# Nanobody substitutions against a UspA domain protein

A helix that exposes small hydrophobic groups among charged side chains poses a chemical problem: a binder must cover the nonpolar patch while leaving each nearby charge with either water or a partner. The target here, a UspA domain-containing protein from Sutterellaceae, offers such a helix, with loops and strands beside it. Every structure and binding effect described below is a computational prediction, not a measurement.

Target sequence: MAGVKVLVTTDGSNLSDKAIDTAIDLTKQLGGELIGMTSVVGEAPTGGFEAEDAAVRDRLAAISRKAAEKGVPCEVVAEHADAIWKGVLACAVRHDVSFIVMASRGLGSIGSFLLGSETQKVLHQVDRPVLIVR

Starting nanobody: QGQLVESGGGLVQPGGSLRLSCADAGDNFSRHDMAWYRQAPGKERELVARIDVIGGTYYADFVKGRFTISRDNAKSTLYLQMNSLKPEDTAMYYCARIVQRGGALRFPYWGQGTRVTVSA

Predicted complex (target, then binder):
Amino acid sequence: MAGVKVLVTTDGSNLSDKAIDTAIDLTKQLGGELIGMTSVVGEAPTGGFEAEDAAVRDRLAAISRKAAEKGVPCEVVAEHADAIWKGVLACAVRHDVSFIVMASRGLGSIGSFLLGSETQKVLHQVDRPVLIVR
Amino acid sequence: QGQLVESGGGLVQPGGSLRLSCADAGDNFSRHDMAWYRQAPGKERELVARIDVIGGTYYADFVKGRFTISRDNAKSTLYLQMNSLKPEDTAMYYCARIVQRGGALRFPYWGQGTRVTVSA
């Protein structure tokens, strides 16, 4: 399907790595393109992408490399926002994505909660299909 | 990108109201953050209000409580409702589209402006 865009978000956790792999496979099957993102709380740095923290750049580079290995067109972006979930939703709108792929929990999740707090907030506000990776 | 056309400015008494509009003839209005700026004579252009793609708003300290920014994505139009106007609000008001590409690079694309005059 021409024009299909799949968004995947990562926080660097192992579960978000599974989400990345799933998103790449989905995007390949659809013949679409992947938008890889990480959400950063706060204002964007003045110097653009090169001024981002190394951890942010490394997370995004990992998505780009994995997509390239599978021949999937991919763009990566650091989305700056007041909250992690707001960054995910804003990125989905800016890039007009068809699907959002995200992990059920992030790095800061504790215990046996089914969904992390940021994932729950995305699901509460989202207006498009979301694939939750466990 | 397309043109931004502001309207709704004019002469108003202190305490009055005006509603500014900005029609975006460009593509993908809904995918851009939008803002209002103003410039009074002899002053630098300053942010008045900003609205992001998911409806989040930000107001400069000097206007909070009196002005409301909003957008109608179906009409590709940005609005600024200005209430309780003061002579200090006299300025040229500009619509801006905030363009973001390849990472965090952001820059405004300006309209021509509409004049607001508040005088006794």

Numbering is sequential along each chain, not by an antibody scheme. At the start, the binder's CDR2 residues Val53 and Ile54 lie against the target helix, between Lys86 and Arg94. In CDR1, Asp33 forms a salt bridge with target Arg94, and Arg31 hydrogen-bonds to that residue's backbone. Each candidate is made from the current lead and compared with it, beginning with this design.

1. How does R106T in CDR3 fare? Prediction: It is tolerated, ranking about level, and is not kept. Binder Arg106 only grazes target Ala44 and His80, and threonine makes no lasting contact, so there seems to be little to lose in this pose.

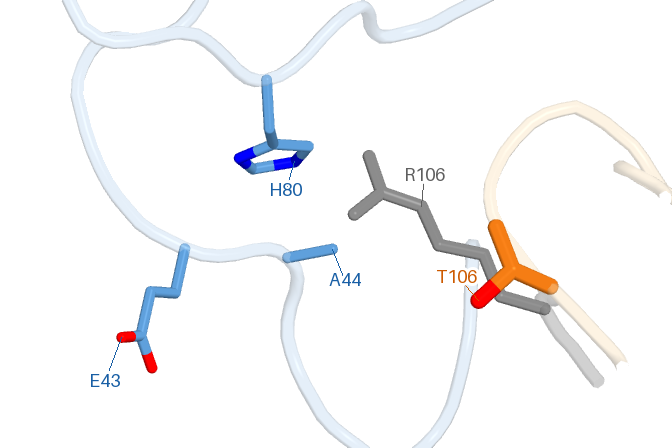
R106T near target Glu43, Ala44 and His80, with the old side chain gray, the new one orange and target residues blue. Only one of the repeated predictions is pictured each time, with dashes for its possible hydrogen bonds; the text follows the consensus of the predictions, so the two can differ.

2. What does D52G+V53I do in CDR2? Prediction: The pair ranks lower. Binder position 52 has no steady contact either way, and Ile53 meets target Ala90, Val93 and Arg94 as valine does. Elsewhere, binder Arg31 loses its proximity to target Lys5 and Asp96. Added bulk or a looser loop could be responsible, but neither substitution is tested alone.

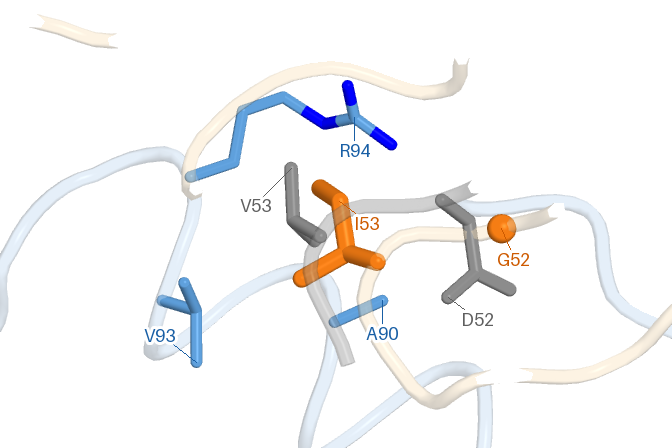
D52G+V53I with target Ala90, Val93 and Arg94.

3. What follows from S30E+R31P in CDR1? Prediction: Binding is expected to weaken greatly. In the current lead, Ser30 brushes target Val93, while Arg31 touches Asp96 and bonds to the Arg94 backbone. The candidate cannot be placed reliably on the target. Proline cannot donate that hydrogen bond and may distort the loop, though glutamate could share the blame.

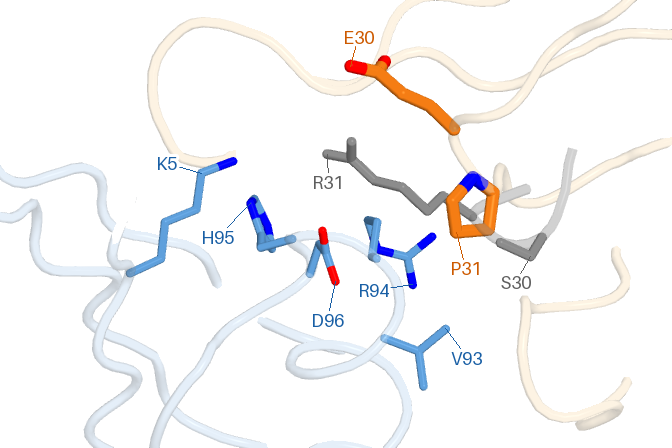
S30E+R31P with target Lys5 and Val93 through Asp96.

4. Where does A104M in CDR3 rank? Prediction: About level, so the current lead stays. Binder Ala104 skims target Ala44, Pro45, Gly48 and Glu52, whereas methionine rests against Phe49. Methionine suits an aromatic neighbour, yet the new contact brings no evident gain.

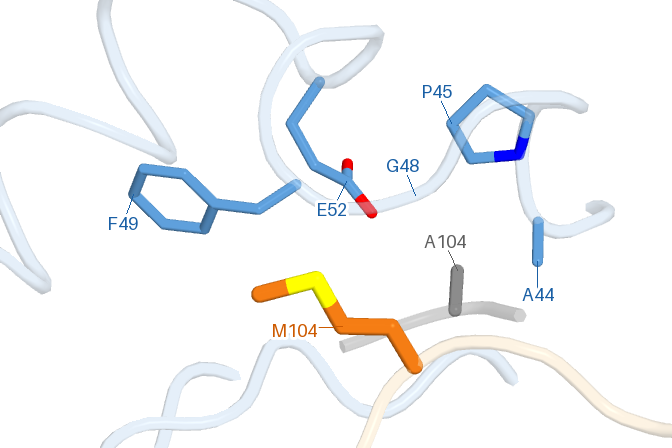
A104M with target Ala44, Pro45, Gly48, Phe49 and Glu52.

5. How does R31M compare? Prediction: It is inferior by the score. Methionine removes a positive charge near target Lys5 and still touches Asp96, but gives up both the packing and the backbone hydrogen bond at Arg94. That loss probably outweighs any relief from repulsion.

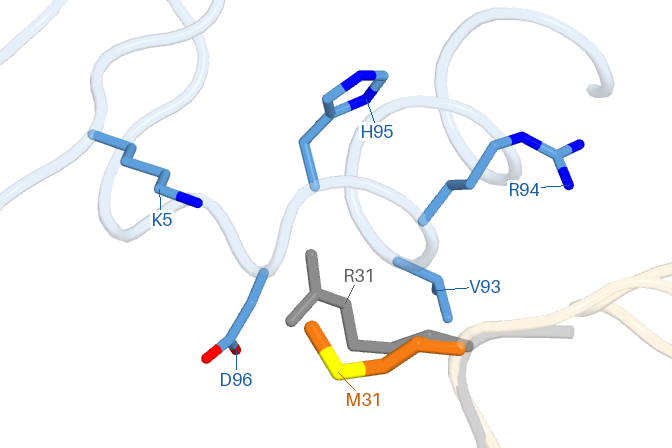
R31M with target Lys5 and Val93 through Asp96.

6. What is the effect of S30R+L105G, in CDR1 and CDR3? Prediction: The pair ranks higher and becomes the current lead. The pose shifts, and binder position 30 trades a glancing contact with target Val93 for a place near the like-charged Arg128. Position 105 has no stable contact before or after. These contacts do not explain the gain, and neither substitution can be credited alone.

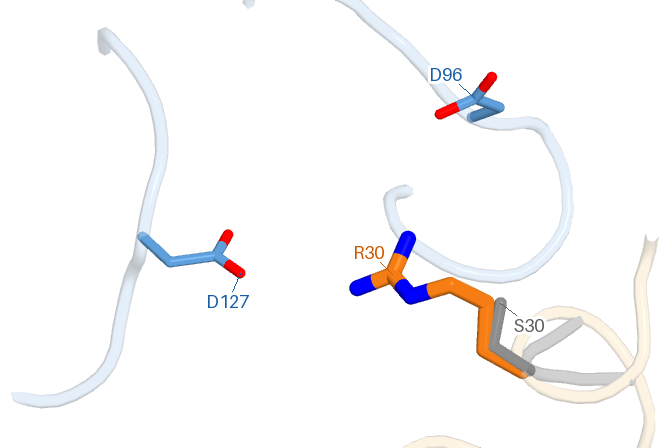
S30R with target Asp96 and Asp127.

7. What happens with I54V in CDR2? Prediction: It ranks far worse. Binder Ile54 covers target Lys86, Leu89 and Ala90, while valine, one carbon smaller, reaches only the last two. Isoleucine's extra reach along the helix appears to matter greatly.

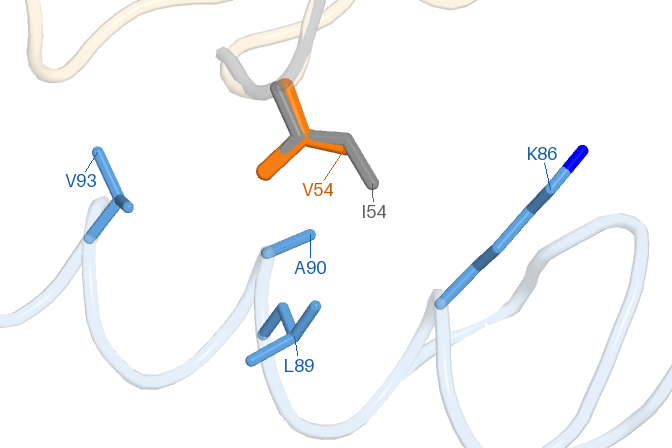
I54V with target Lys86, Leu89, Ala90 and Val93.

8. How does R50H in CDR2 fare? Prediction: The candidate ranks lower. Neither side chain holds a contact with the target, so the interface offers no direct explanation.

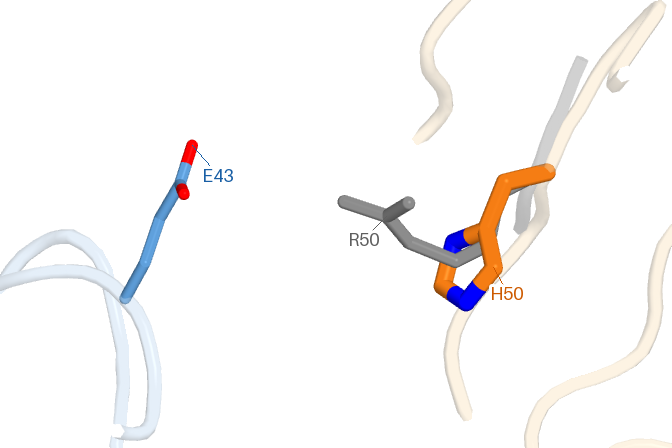
R50H with target Glu43.

9. What does G103K do in CDR3? Prediction: It is predicted to strengthen binding and is carried forward. Binder Gly103 makes a backbone-to-backbone hydrogen bond with target Phe49, whereas this model shows lysine lying against that residue. Lysine's long hydrocarbon stem plausibly supplies nonpolar surface that glycine lacks.

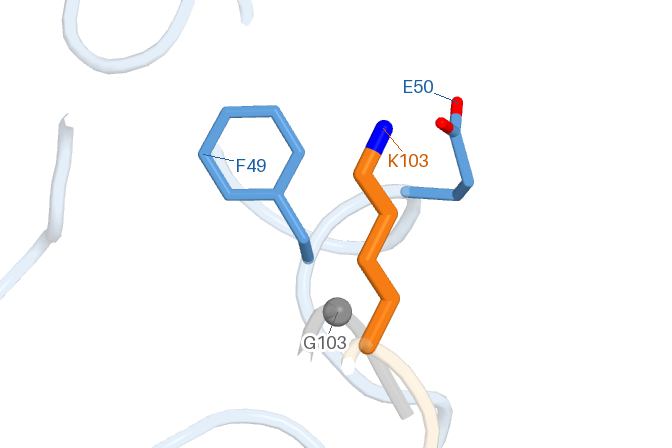
G103K with target Phe49 and Glu50.

10. Where does R31S rank? Prediction: Lower than the current lead. Serine still touches target Arg94 but loses the hydrogen bond to its backbone and the contact with Asp96. Although serine can donate a hydrogen bond, it is probably too short to deliver this one.

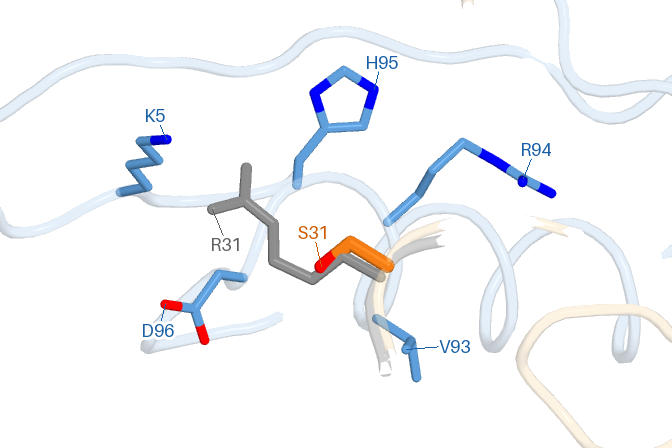
R31S with target Lys5 and Val93 through Asp96.

11. What follows from I54W? Prediction: It is expected to be severely damaging. Isoleucine's fit against target Lys86, Leu89 and Ala90 gives way to a complex with no dependable arrangement. Since valine also fares badly, this position seems to need a particular size and shape as well as hydrophobicity.

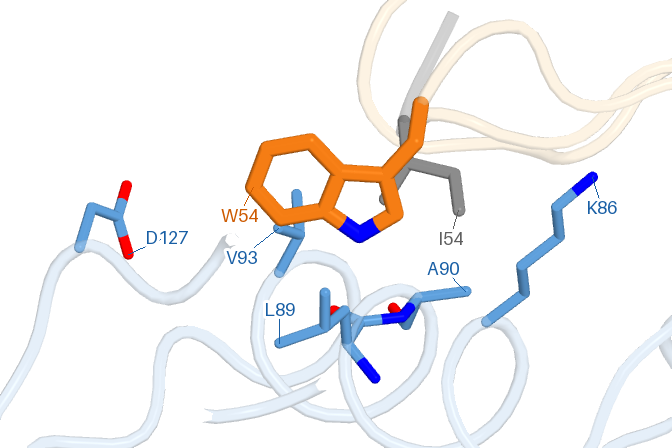
I54W with target Lys86, Leu89, Ala90, Val93 and Asp127.

12. How does V53Y compare? Prediction: It is far inferior by the score. Binder Val53 nestles among target Ala90, Val93 and Arg94, but with tyrosine the binder's placement becomes uncertain. A phenol ring is probably too large to sit so close to the helix.

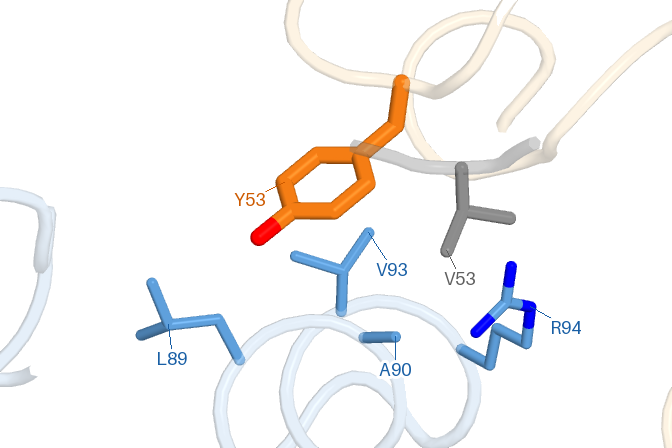
V53Y with target Leu89, Ala90, Val93 and Arg94.

13. What about V53W? Prediction: This candidate ranks far lower too. No trustworthy binding mode emerges to replace valine's contacts with target Ala90, Val93 and Arg94. Crowding would fit both aromatic substitutions, and also the milder decline of the pair containing Ile53.

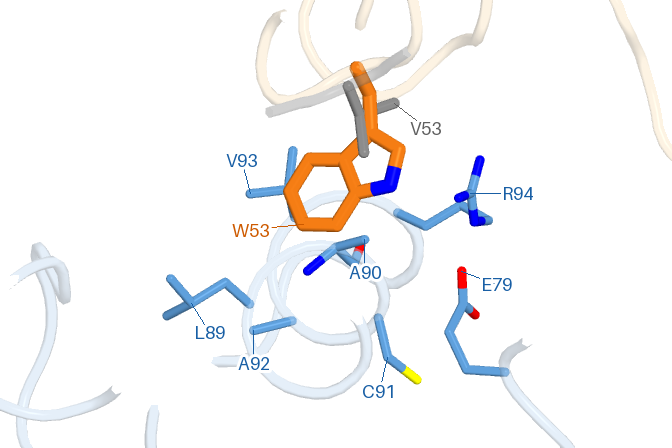
V53W laid onto the earlier design's pose, with target Glu79 and Leu89 through Arg94.

14. What is the effect of V99E in CDR3? Prediction: It is predicted to be advantageous and joins the current lead. Neither valine nor glutamate engages the target steadily, so direct contacts do not account for the result. An effect on loop shape or overall charge is possible.

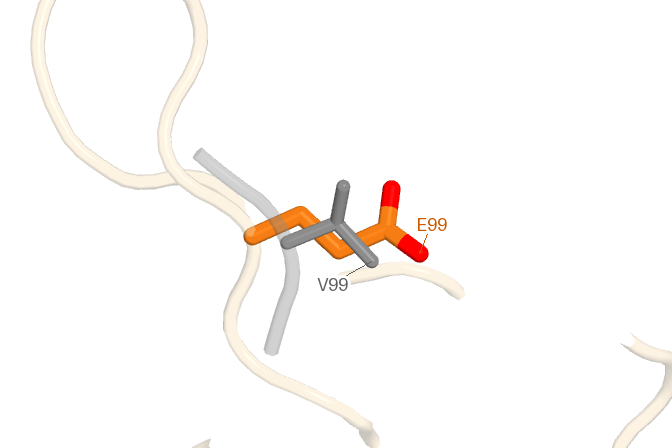
V99E, with no target residue close enough to be drawn.

15. How does K103F fare? Prediction: It ranks worse. In the current lead, Lys103 both lies against target Phe49 and shares a backbone hydrogen bond with it. Phenylalanine keeps both interactions, leaving the decline unexplained by contacts, although a flexible, charged side chain may suit this spot better than a rigid ring.

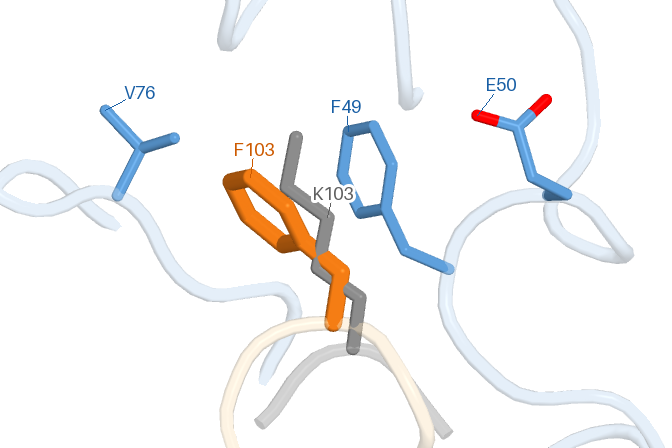
K103F with target Phe49, Glu50 and Val76.

16. What happens with R31Q? Prediction: It is tolerated, with little change in rank, and Arg31 stays. Glutamine no longer approaches target Lys5 or Asp96 but preserves the packing and backbone hydrogen bond at Arg94. Set beside methionine and serine, this suggests that the bond matters more than the positive charge.

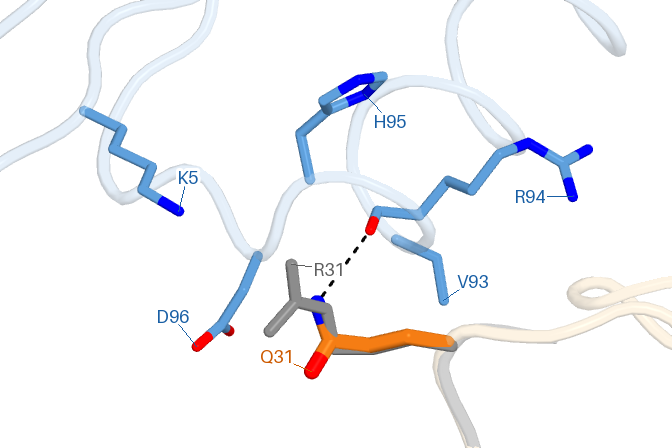
R31Q with target Lys5 and Val93 through Asp96.

17. What does R106S do? Prediction: It is predicted to weaken binding. Binder Arg106 now forms a salt bridge with target Glu79 and lies against Arg94, despite their like charges. Serine loses these contacts, and a new one between binder Gln100 and target Arg94 apparently fails to compensate. R106T was probably tolerated because the starting design had no such bridge to lose.

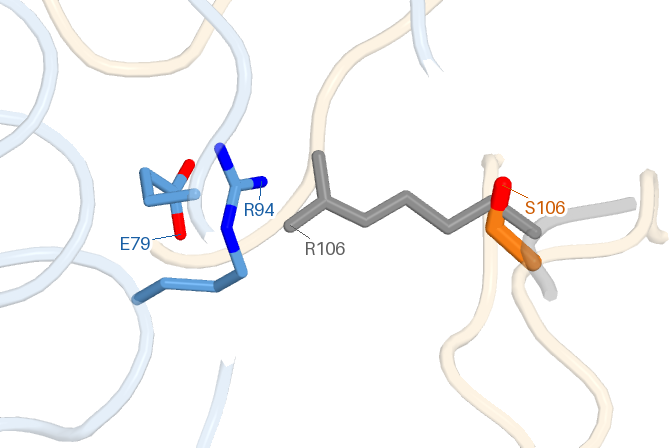
R106S with target Glu79 and Arg94.

The best design overall carries S30R+V99E+G103K+L105G. It ranks far higher than the start, and its interface is predicted with confidence.

Final nanobody: QGQLVESGGGLVQPGGSLRLSCADAGDNFRRHDMAWYRQAPGKERELVARIDVIGGTYYADFVKGRFTISRDNAKSTLYLQMNSLKPEDTAMYYCARIEQRGKAGRFPYWGQGTRVTVSA

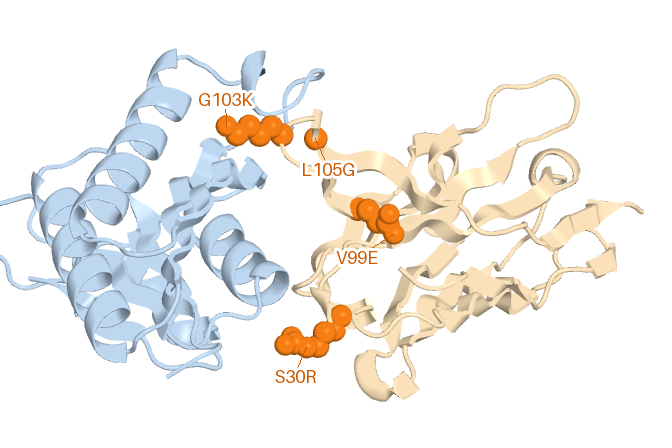
The final complex, with the target pale blue, the binder pale orange and the side chains that differ from the start as orange spheres.

Against the target helix, the predictions favor closely sized aliphatic side chains: binder Val53 at Ala90, Val93 and Arg94, and binder Ile54 at Lys86, Leu89 and Ala90. They also favor a long hydrogen-bond donor at position 31, arginine or glutamine, that reaches the backbone of target Arg94. Binder Asp33 pairs with the charge of that same residue, though it is never varied.

Around this core, the preferred design sets binder Lys103 against target Phe49 and bridges binder Arg106 to target Glu79. Its Arg30 forms a salt bridge with target Asp96, but is assessed only together with Gly105. Binder Arg50 and Glu99 are favored without steady contacts, so positions away from direct contact cannot be assumed neutral.

The predictions argue against aromatic rings at binder positions 53 and 54, phenylalanine at 103, shortening Ile54, losing the hydrogen bond from position 31, and removing Arg106 once its salt bridge has formed.